# Fitting a nanobody to a Ras-GEF domain-containing protein

The surface this nanobody covers joins a loop and a short lysine-bearing helix, early in the target's sequence, with a later helix that exposes hydrophobic side chains. The target is a Ras-GEF domain-containing protein from Oedothorax gibbosus.

Target sequence: MPKYLTNMLKNIFPCLNHGTEAGPLVRASPKKYAAQLTIMDFNVLKNITLEEMSNPPFNKENTPNVDAFKDQHNFVTNWAVSEILTFQQAKNRAKLISFFIKLAVELRKINNVNSLVAVLVALRTAAIHRLEKTWDLVPKALKKKFEKMCHLIESDFNMTDLRRLQDEMKTPCLPYIAEYQSDVIRVEEMLKKFPRGEEEKAELYHKQMLNIFRPIEKCQKSNYDHLKKNALIEAYFHVIGEKLDIFKMTAQEQNNFTFKLSKDVEP

Starting nanobody: QLQLVESGGGLVQAGGSLRLSCTASGSTYSMGWFRQGPGKEREFVAVIYWSSGTTYYVDSVKGRFTISRDNAKNTLYLQMNSLKSEDTAVYYCAAERAEDLDSPDYWGKGTRVTVSS

The predicted pose of the binder on its target:
């Protein structure tokens, strides 16, 4: 076994809870976790600037806050997948899926679309979706709620349902920003072919960037003072984020690693 | 309402040991130790989860501090060995109430630890 896989298993599953009931999430409060994720997401979102959003996300090194917000989204997805795959018994994995569906419900209630999408994506990954024995043990009412929420990310028309939700939601709220990043790329490609001079292109580009940023700017005015940080949850996320090598992998490495774990728990 | 009472703080020489206790008035789910040093923000030290017994430590205390609990006494412990001046802080106990996991965390009033050189 490659040494980096051994270290990743140790860091993902530091004590390998074989023979124990479950980790900290089995009886956890989805409402407290939703509040904590929302505070974490907002603390990053509030620092995103028009300049950062104007840079294409794939080729720029000067987008630290956009990158941090995307990393927070990916953290939630990989956290959910990793926690579910910790357990050898399908009944324990089903309890974790049930927790994450309830977490998605709470995130939807408070209009945290960023973490909502991250949780829904986690449950839709090949590594999780294929777990038939596990999914058979998830309560039917929760599966129905999950399927209903998944329509937000299954839109055939440029994520039309998600865009409508984000346009209609009232503050306090947190957006999923990937579609806005795609809009920036689309505007940039259009302007490469624009027949006008450089000054007109620059002016049009700036106007388009303001339009793309306006929904983000709206969400930045959110007031989350009614949410209270949970110190025990904050400590848990801190340790997970520092210890688990999965958060240092490329996306391809993450997919390969989690799919291998999925095959190990349900061949 | 859950009440948490810390004890065991005091003055100790560098390299020495101290044992903190936190007694809860009722059943707890997760418990932890936090500390706030002079002019610093409160930081996580160690946590223990009821159902799994899983423990986590901040890197600066690994190998020196040990968290444990006695469920029969509703008491959380922090054994602190090889103490350094950097460990000087007010130490706080925090817990989740087992009967109402939706409520906010409960906190003790803290116990002061001073490590002299």
């Amino acid at each position: 076994m490659p040494k980096y896989l051994t270290n990743m298993l140790k860091n993902i599953f530091p004590c390998l809870n074989h023979g124990t009931e479950a980790g900290p999430l089995v009886r956890a409060s989805p409402k407290k976790y939703a509040a904590q994720l929302t505070i974490m997401d907002f603390n990053v979102l509030k620092n995103i600037t028009l300049e950062e959003m104007s840079n294409p996300p794939f080729n720029k090194e000067n987008t630290p806050n956009v990158d941090a917000f995307k990393d927070q989204h990916n953290f939630v997805t990989n956290w959910a997948v990793s926690e579910i795959l910790t357990f050898q018994q399908a009944k324990n994995r089903a309890k974790l899926i049930s927790f994450f569906i309830k977490l998605a419900v709470e995130l939807r209630k408070i209009n945290n679309v960023n973490s909502l999408v991250a949780v829904l994506v986690a449950l839709r990954t090949a590594a999780i979706h294929r777990l038939e024995k596990t999914w058979d043990l998830v309560p039917k009412a929760l599966k129905k709620k999950f399927e209903k929420m998944c329509h937000l990310i299954e839109s055939d028309f440029n994520m039309t349902d998600l865009r409508r939700l984000q346009d209609e939601m009232k503050t306090p709220c947190l957006p999923y920003i990937a579609e806005y990043q795609s809009d920036v790329i689309r505007v940039e490609e259009m302007l490469k072919k624009f027949p006008r001079g450089e000054e007109e292109k620059a002016e049009l580009y700036h106007k388009q960037m303001l339009n793309i940023f306006r929904p983000i700017e709206k969400c930045q005015k959110s007031n989350y003072d009614h949410l209270k940080k949970n110190a025990l949850i904050e400590a848990y996320f801190h340790v997970i984020g520092e210890k688990l090598d999965i958060f240092k992998m490329t996306a391809q490495e993450q997919n390969n690693f989690t799919f291998k774990l999925s095959k190990d728990v349900e061949p | 309402q859950l009440q948490l009472v810390e004890s065991g703080g005091g003055l100790v020489q560098a390299g020495g040991s101290l044992r903190l206790s936190c007694t809860a008035s009722g059943s707890t789910y997760s418990m932890g130790w936090f500390r706030q040093g002079p002019g610093k923000e409160r930081e996580f030290v160690a946590v223990i989860y009821w159902s799994s017994g899983t423990t986590y430590y901040v890197d600066s205390v690994k190998g020196r501090f040990t968290i444990s609990r006695d469920n029969a006494k509703n008491t959380l412990y922090l054994q602190m060995n090889s103490l350094k001046s950097e460990d000087t802080a007010v130490y706080y106990c925090a817990a989740e109430r087992a009967e109402d996991l939706d409520s906010p965390d409960y906190w003790g009033k803290g116990t002061r630890v001073t490590v002299s050189s």

All structures and outcomes here are computed, and none has been tested experimentally. Residues are numbered sequentially along each chain, without an antibody numbering scheme. Every swap is made in the binder, and each variant is built on and compared with the best design so far.

## 1. D105Q

Problem: What happens when D105Q replaces an acid with a longer, neutral amide?

Solution: Predicted affinity falls sharply, and the swap is dropped. Binder Asp105 forms a salt bridge with target Lys32 and hydrogen bonds to the backbone of Ala231 and Leu232. These residues begin a helix, where exposed backbone NH groups probably suit a short acid. The variant cannot be placed reliably on the target.

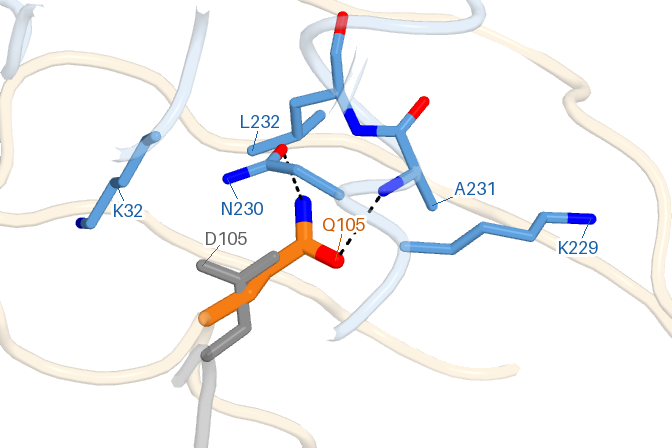
D105Q is shown with the old side chain gray, the new one orange, and target residues including Lys32, Ala231 and Leu232 blue. In every panel, a dashed line is a polar contact in that particular model; some don't hold up in repeat predictions, and the text doesn't count them.

## 2. A95W

Problem: How does the added bulk of A95W fare?

Solution: Computed binding goes down steeply, so alanine stays. Binder Ala95 only grazes target Leu232. Tryptophan may not fit here, though the variant yields no dependable structure to check.

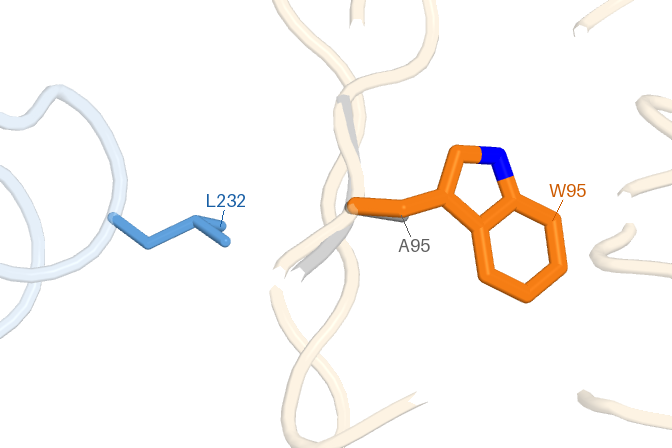
A95W appears beside target Leu232, with the variant laid onto the earlier pose.

## 3. E96L

Problem: What follows when E96L trades charge for a hydrophobic side chain?

Solution: Predicted affinity decreases, and glutamate stays. Both side chains rest against target Leu232, but leucine loses the salt bridge to Lys32 and the binder sits differently. The charge pair seems to matter.

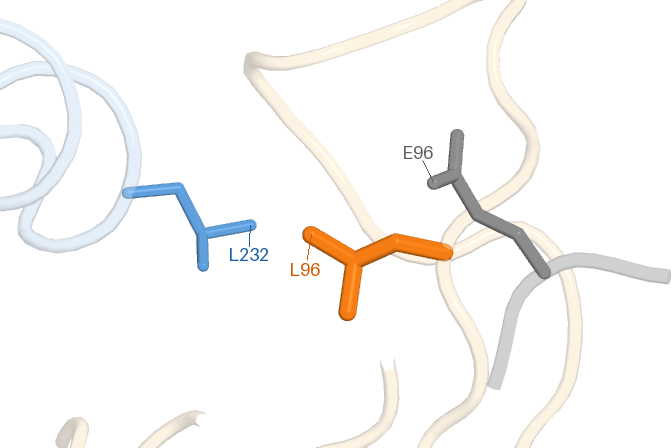
E96L is shown near target Leu232, with the old binder laid onto the new pose.

## 4. S30N

Problem: What does the polar swap S30N do?

Solution: Predicted affinity rises, making this the best design so far. Either side chain merely brushes target Leu232. Binder Ser51 gains a hydrogen bond to the backbone of target Gly23, so the benefit may be indirect.

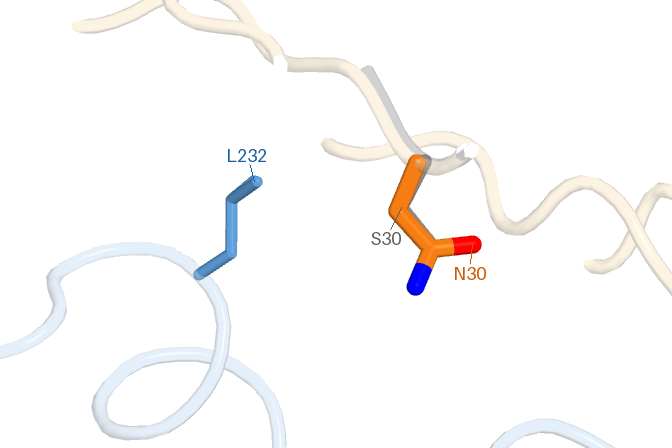
S30N is drawn with target Leu232.

## 5. N30S, T54I, E96D

Problem: What if N30S restores serine, alongside T54I and E96D?

Solution: Computed binding goes up, and all three swaps carry forward. Binder Thr54 hardly reaches target Pro14, whereas Ile54 packs against Pro14 and Gly23, a plausible home for a nonpolar side chain. Binder Asp96 keeps the salt bridge to target Lys32 and trades Leu232 packing for a hydrogen bond to Asn230. Binder Tyr29 gains hydrogen bonds to the target, while Tyr49 and Ser51 lose theirs. No single swap can take the credit.

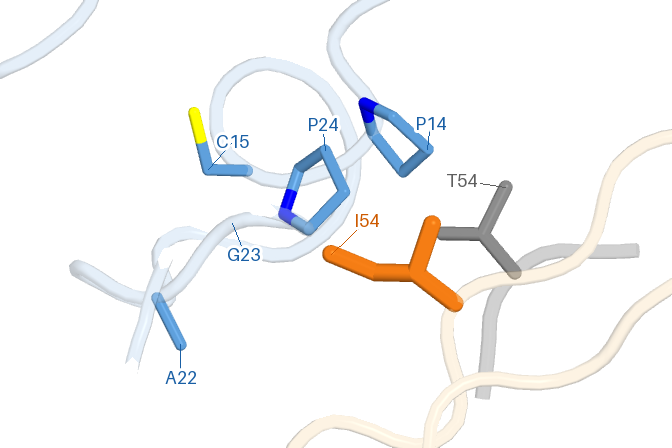
T54I is shown among target Pro14, Cys15, Gly23 and Pro24.

## 6. S103G

Problem: What comes of removing a small side chain with S103G?

Solution: Predicted affinity is much lower, so serine remains. The backbone of binder Ser103 hydrogen bonds to target Lys32, which Gly103 only skims. Glycine's flexibility may loosen this binder loop.

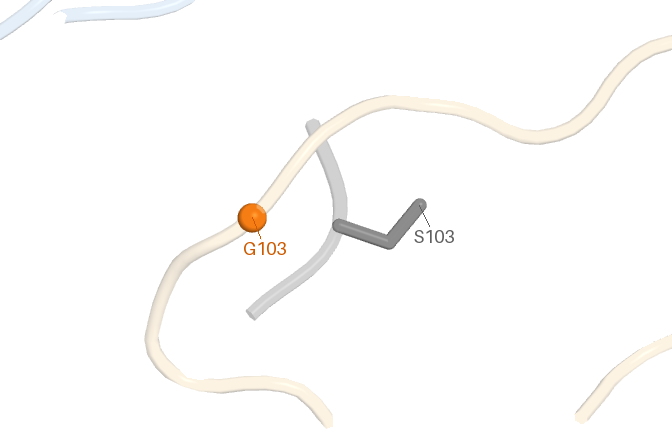
S103G is shown with no target residue near enough to draw.

## 7. W50I, S51F, P104R

Problem: How do W50I, S51F and P104R act together?

Solution: Predicted affinity is about the same, and none is kept. Binder position 50 makes no lasting contact either way, while Phe51 gains packing against target Arg27. Binder Arg104 exchanges proline's contacts with target Lys228 and Asn230 for a backbone hydrogen bond to Lys32. Gains and losses may cancel.

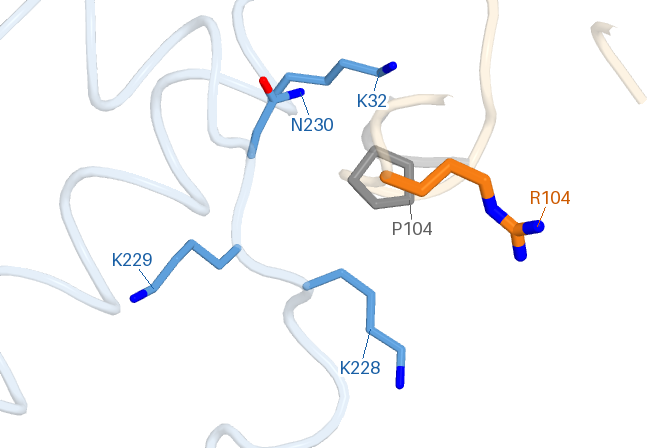
P104R appears with target Lys32, Lys228 and Asn230.

## 8. Y29A, G32A, A94F

Problem: What results from redistributing bulk through Y29A, G32A and A94F?

Solution: Predicted affinity decreases greatly, and the variant is discarded. Binder Ala29 loses tyrosine's hydrogen bonds to target Tyr33 and the Pro24 backbone, along with its packing on Arg27, Ala28 and Tyr33. Binder Ala32 makes no stable contact, Phe94 reaches target Ala231 as well as Leu232, and the binder shifts. Lost contacts or crowding could be responsible.

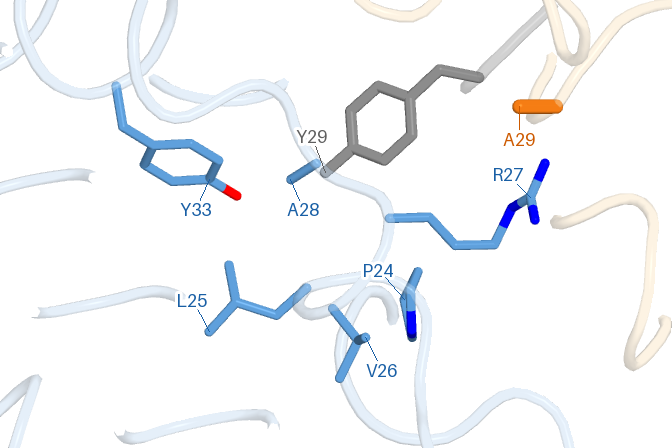
Y29A is drawn with target Pro24, Arg27, Ala28 and Tyr33.

## 9. Y49Q

Problem: What happens when Y49Q exchanges a ring for an amide?

Solution: Computed binding goes down sharply, so tyrosine stays. Binder Gln49 still lies against target Pro24, but binder Tyr29 loses its hydrogen bond to target Tyr33, and binder Tyr56 and Ala94 lose packing. The ring may brace the surrounding interface.

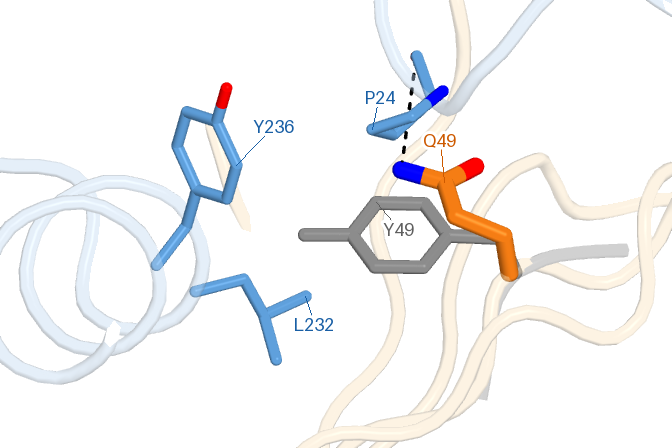
Y49Q is shown beside target Pro24, Leu232 and Tyr236.

## 10. Y56L, A94Y, S103G

Problem: How does S103G fare alongside Y56L and A94Y?

Solution: Predicted affinity falls steeply, and the swaps are dropped. Beforehand, binder Tyr56 packs against target Pro24, Tyr236 and Val239, and binder Ala94 against target Leu232. The new contacts cannot be modelled reliably. Since S103G is costly alone, the other swaps are hard to judge.

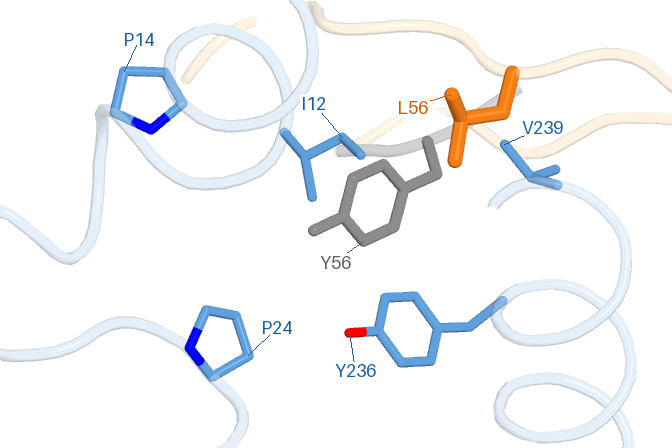
Y56L appears with target Pro24, Tyr236 and Val239.

## 11. I54T, R97P, S103G

Problem: What if I54T and R97P accompany S103G?

Solution: Predicted affinity is far lower, and nothing carries forward. Binder Thr54 gives up packing on target Pro14 and Gly23, and binder Pro97 loses a backbone hydrogen bond to target Lys32. Binder Gly103 keeps its bond this time, so glycine does not always break it.

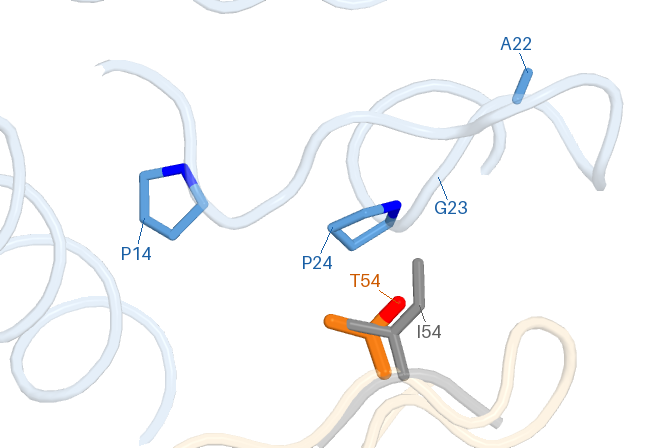
I54T is drawn with target Pro14, Gly23 and Pro24.

## 12. D100Y, L101E, S103W

Problem: What does remodelling one loop with D100Y, L101E and S103W do?

Solution: Computed binding goes down a long way, and the loop stays as it was. Binder Asp100 and Ser103 hold target Lys32 through their backbones, while binder Leu101 packs against target Lys31 and Lys32. The swaps may distort this arrangement, but the variant's placement is uncertain.

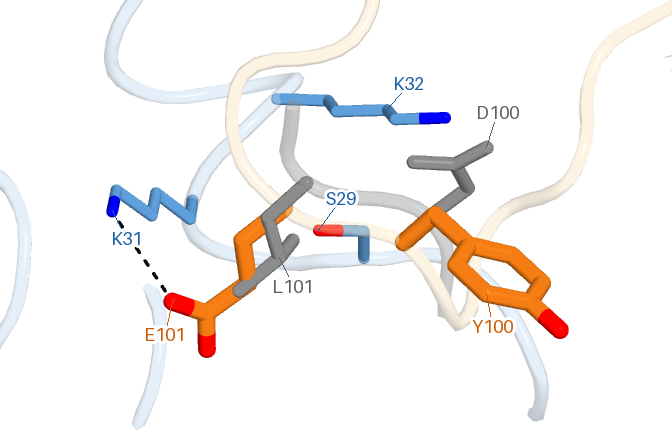
D100Y and L101E are shown near target Ser29, Lys31 and Lys32.

## 13. Y49P, I54V, Y56F

Problem: How do the smaller side chains of Y49P, I54V and Y56F fare?

Solution: Predicted affinity decreases sharply, so none is adopted. On the target, Pro24 loses its packing with binder positions 49 and 56, Gly23 with 54, and Tyr236 with 56. New packing by binder Tyr29, Ser30 and Trp50 apparently cannot compensate.

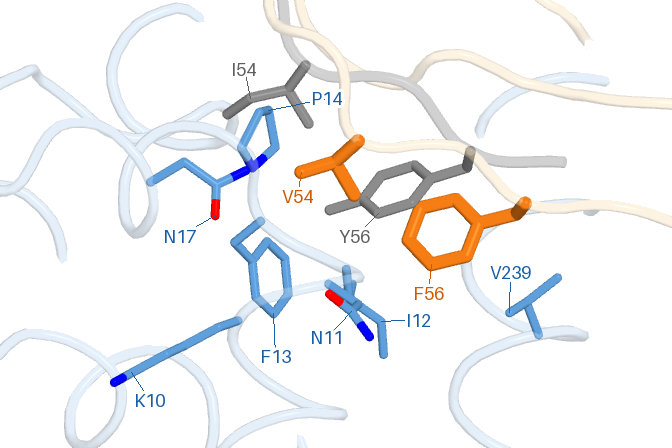
Y56F and I54V appear with target residues including Ile12, Pro14 and Val239.

## 14. I54D, A98S, D105A

Problem: What follows from combining I54D, A98S and D105A?

Solution: Predicted affinity falls heavily, and the variant, which has no dependable pose, is set aside. Binder Ala98 has only glancing contacts. Likelier causes are placing charge where binder Ile54 meets target Pro14, and removing binder Asp105's hydrogen bond to the target's Ala231 backbone.

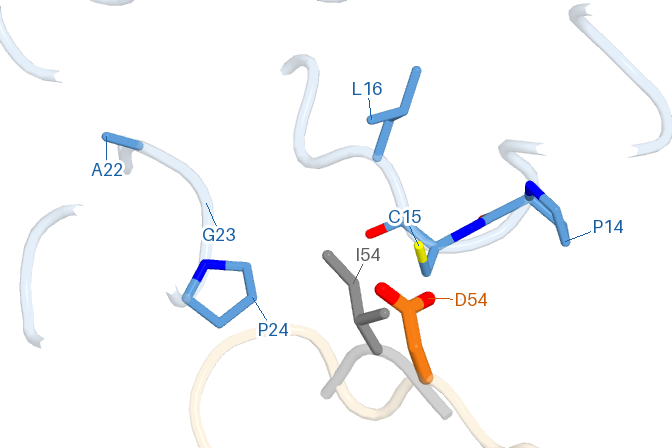
I54D is shown among target Pro14, Ala22 and Gly23.

## 15. Y49E, Y56F, S103Y

Problem: What is the joint effect of Y49E, Y56F and S103Y?

Solution: Predicted affinity is much lower, and the swaps are dropped. Binder Glu49 and Tyr103 keep their predecessors' contacts, but Phe56 loses target Pro24, and binder Ile54 and Ala94 lose some packing. These modest changes only partly explain so large a drop.

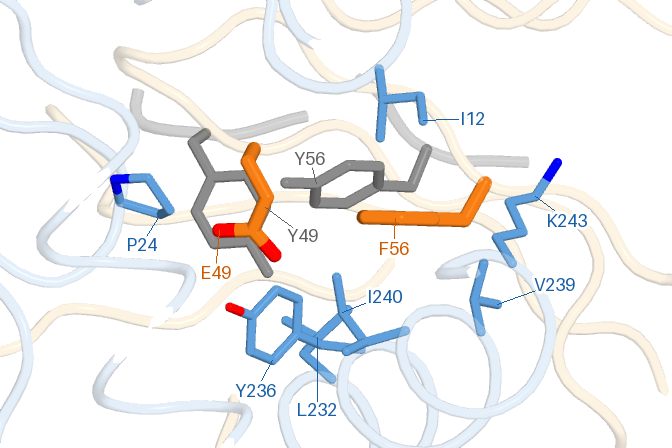
Y56F and Y49E are drawn with target Pro24, Tyr236 and Val239.

## 16. S30L, Y49I, A98S

Problem: What happens with S30L, Y49I and A98S?

Solution: Computed binding goes down steeply, and the variant is discarded. Its pose is unreliable. Binder Ser30 and Ala98 scarcely meet the target, so losing the Tyr49 ring against target Pro24 is a plausible cause, consistent with Y49Q.

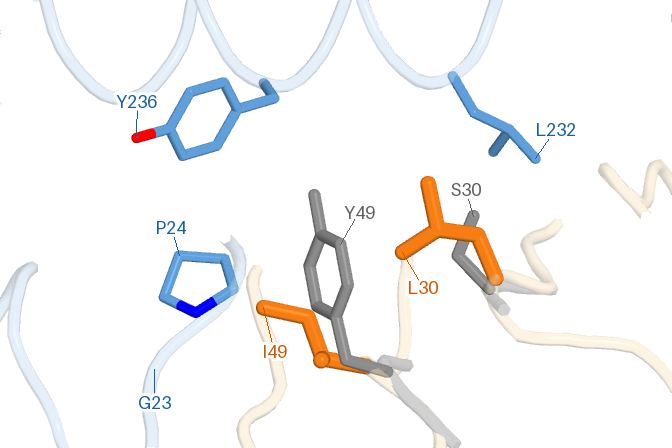
Y49I and S30L are laid onto the earlier pose near target Pro24, Leu232 and Tyr236.

## 17. Y56A, D96N, S103E

Problem: How does the design respond to Y56A, D96N and S103E?

Solution: Predicted affinity decreases, and none is kept. The binder sits differently, with its Ala56 retaining only target Val239. Binder Asn96 packs against target Leu232 instead of bonding to Lys32 and Asn230, and binder Glu103 finds no steady partner. The relocated acid does not recover the salt bridge.

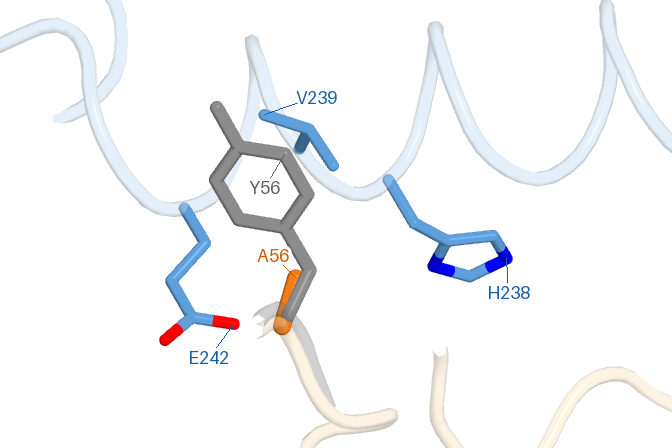
Y56A appears near target His238, Val239 and Glu242, with the old binder laid onto the new pose.

## What the predictions favor

The best design overall is variant 5. It differs from the start only by T54I and E96D, and its predicted affinity is far higher.

Final nanobody: QLQLVESGGGLVQAGGSLRLSCTASGSTYSMGWFRQGPGKEREFVAVIYWSSGITYYVDSVKGRFTISRDNAKNTLYLQMNSLKSEDTAVYYCAADRAEDLDSPDYWGKGTRVTVSS

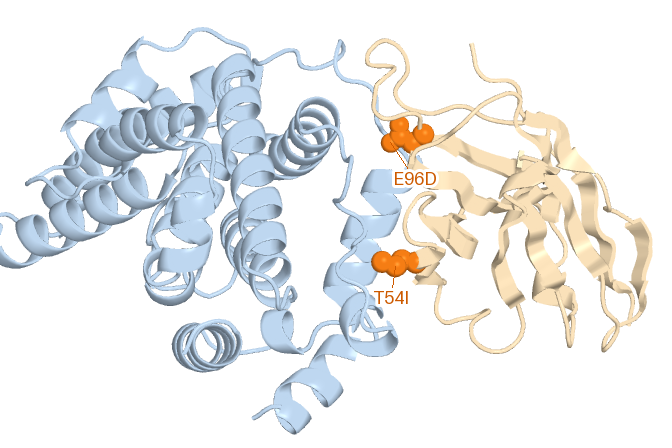
The final complex shows the target in pale blue and the binder in pale orange, with the T54I and E96D side chains as orange spheres.

Around target Lys32 and Asn230, the predictions favor short acids at binder positions 96 and 105. The loop between them offers backbone hydrogen bonds to that lysine and does best with Ser103 retained.

Around target Pro14, Pro24 and Tyr33, they favor a nonpolar isoleucine at binder position 54 and tyrosines at 29, 49 and 56, though only Tyr49 is tested alone. Binder Phe34, Phe44, Val47, Ala94 and Trp107 supply nonpolar cover for the target's later helix.

The predictions argue against neutralizing the binder's acids at 96 or 105, placing tryptophan at 95 or glycine at 103, and removing the ring at 49, even when its direct contact survives.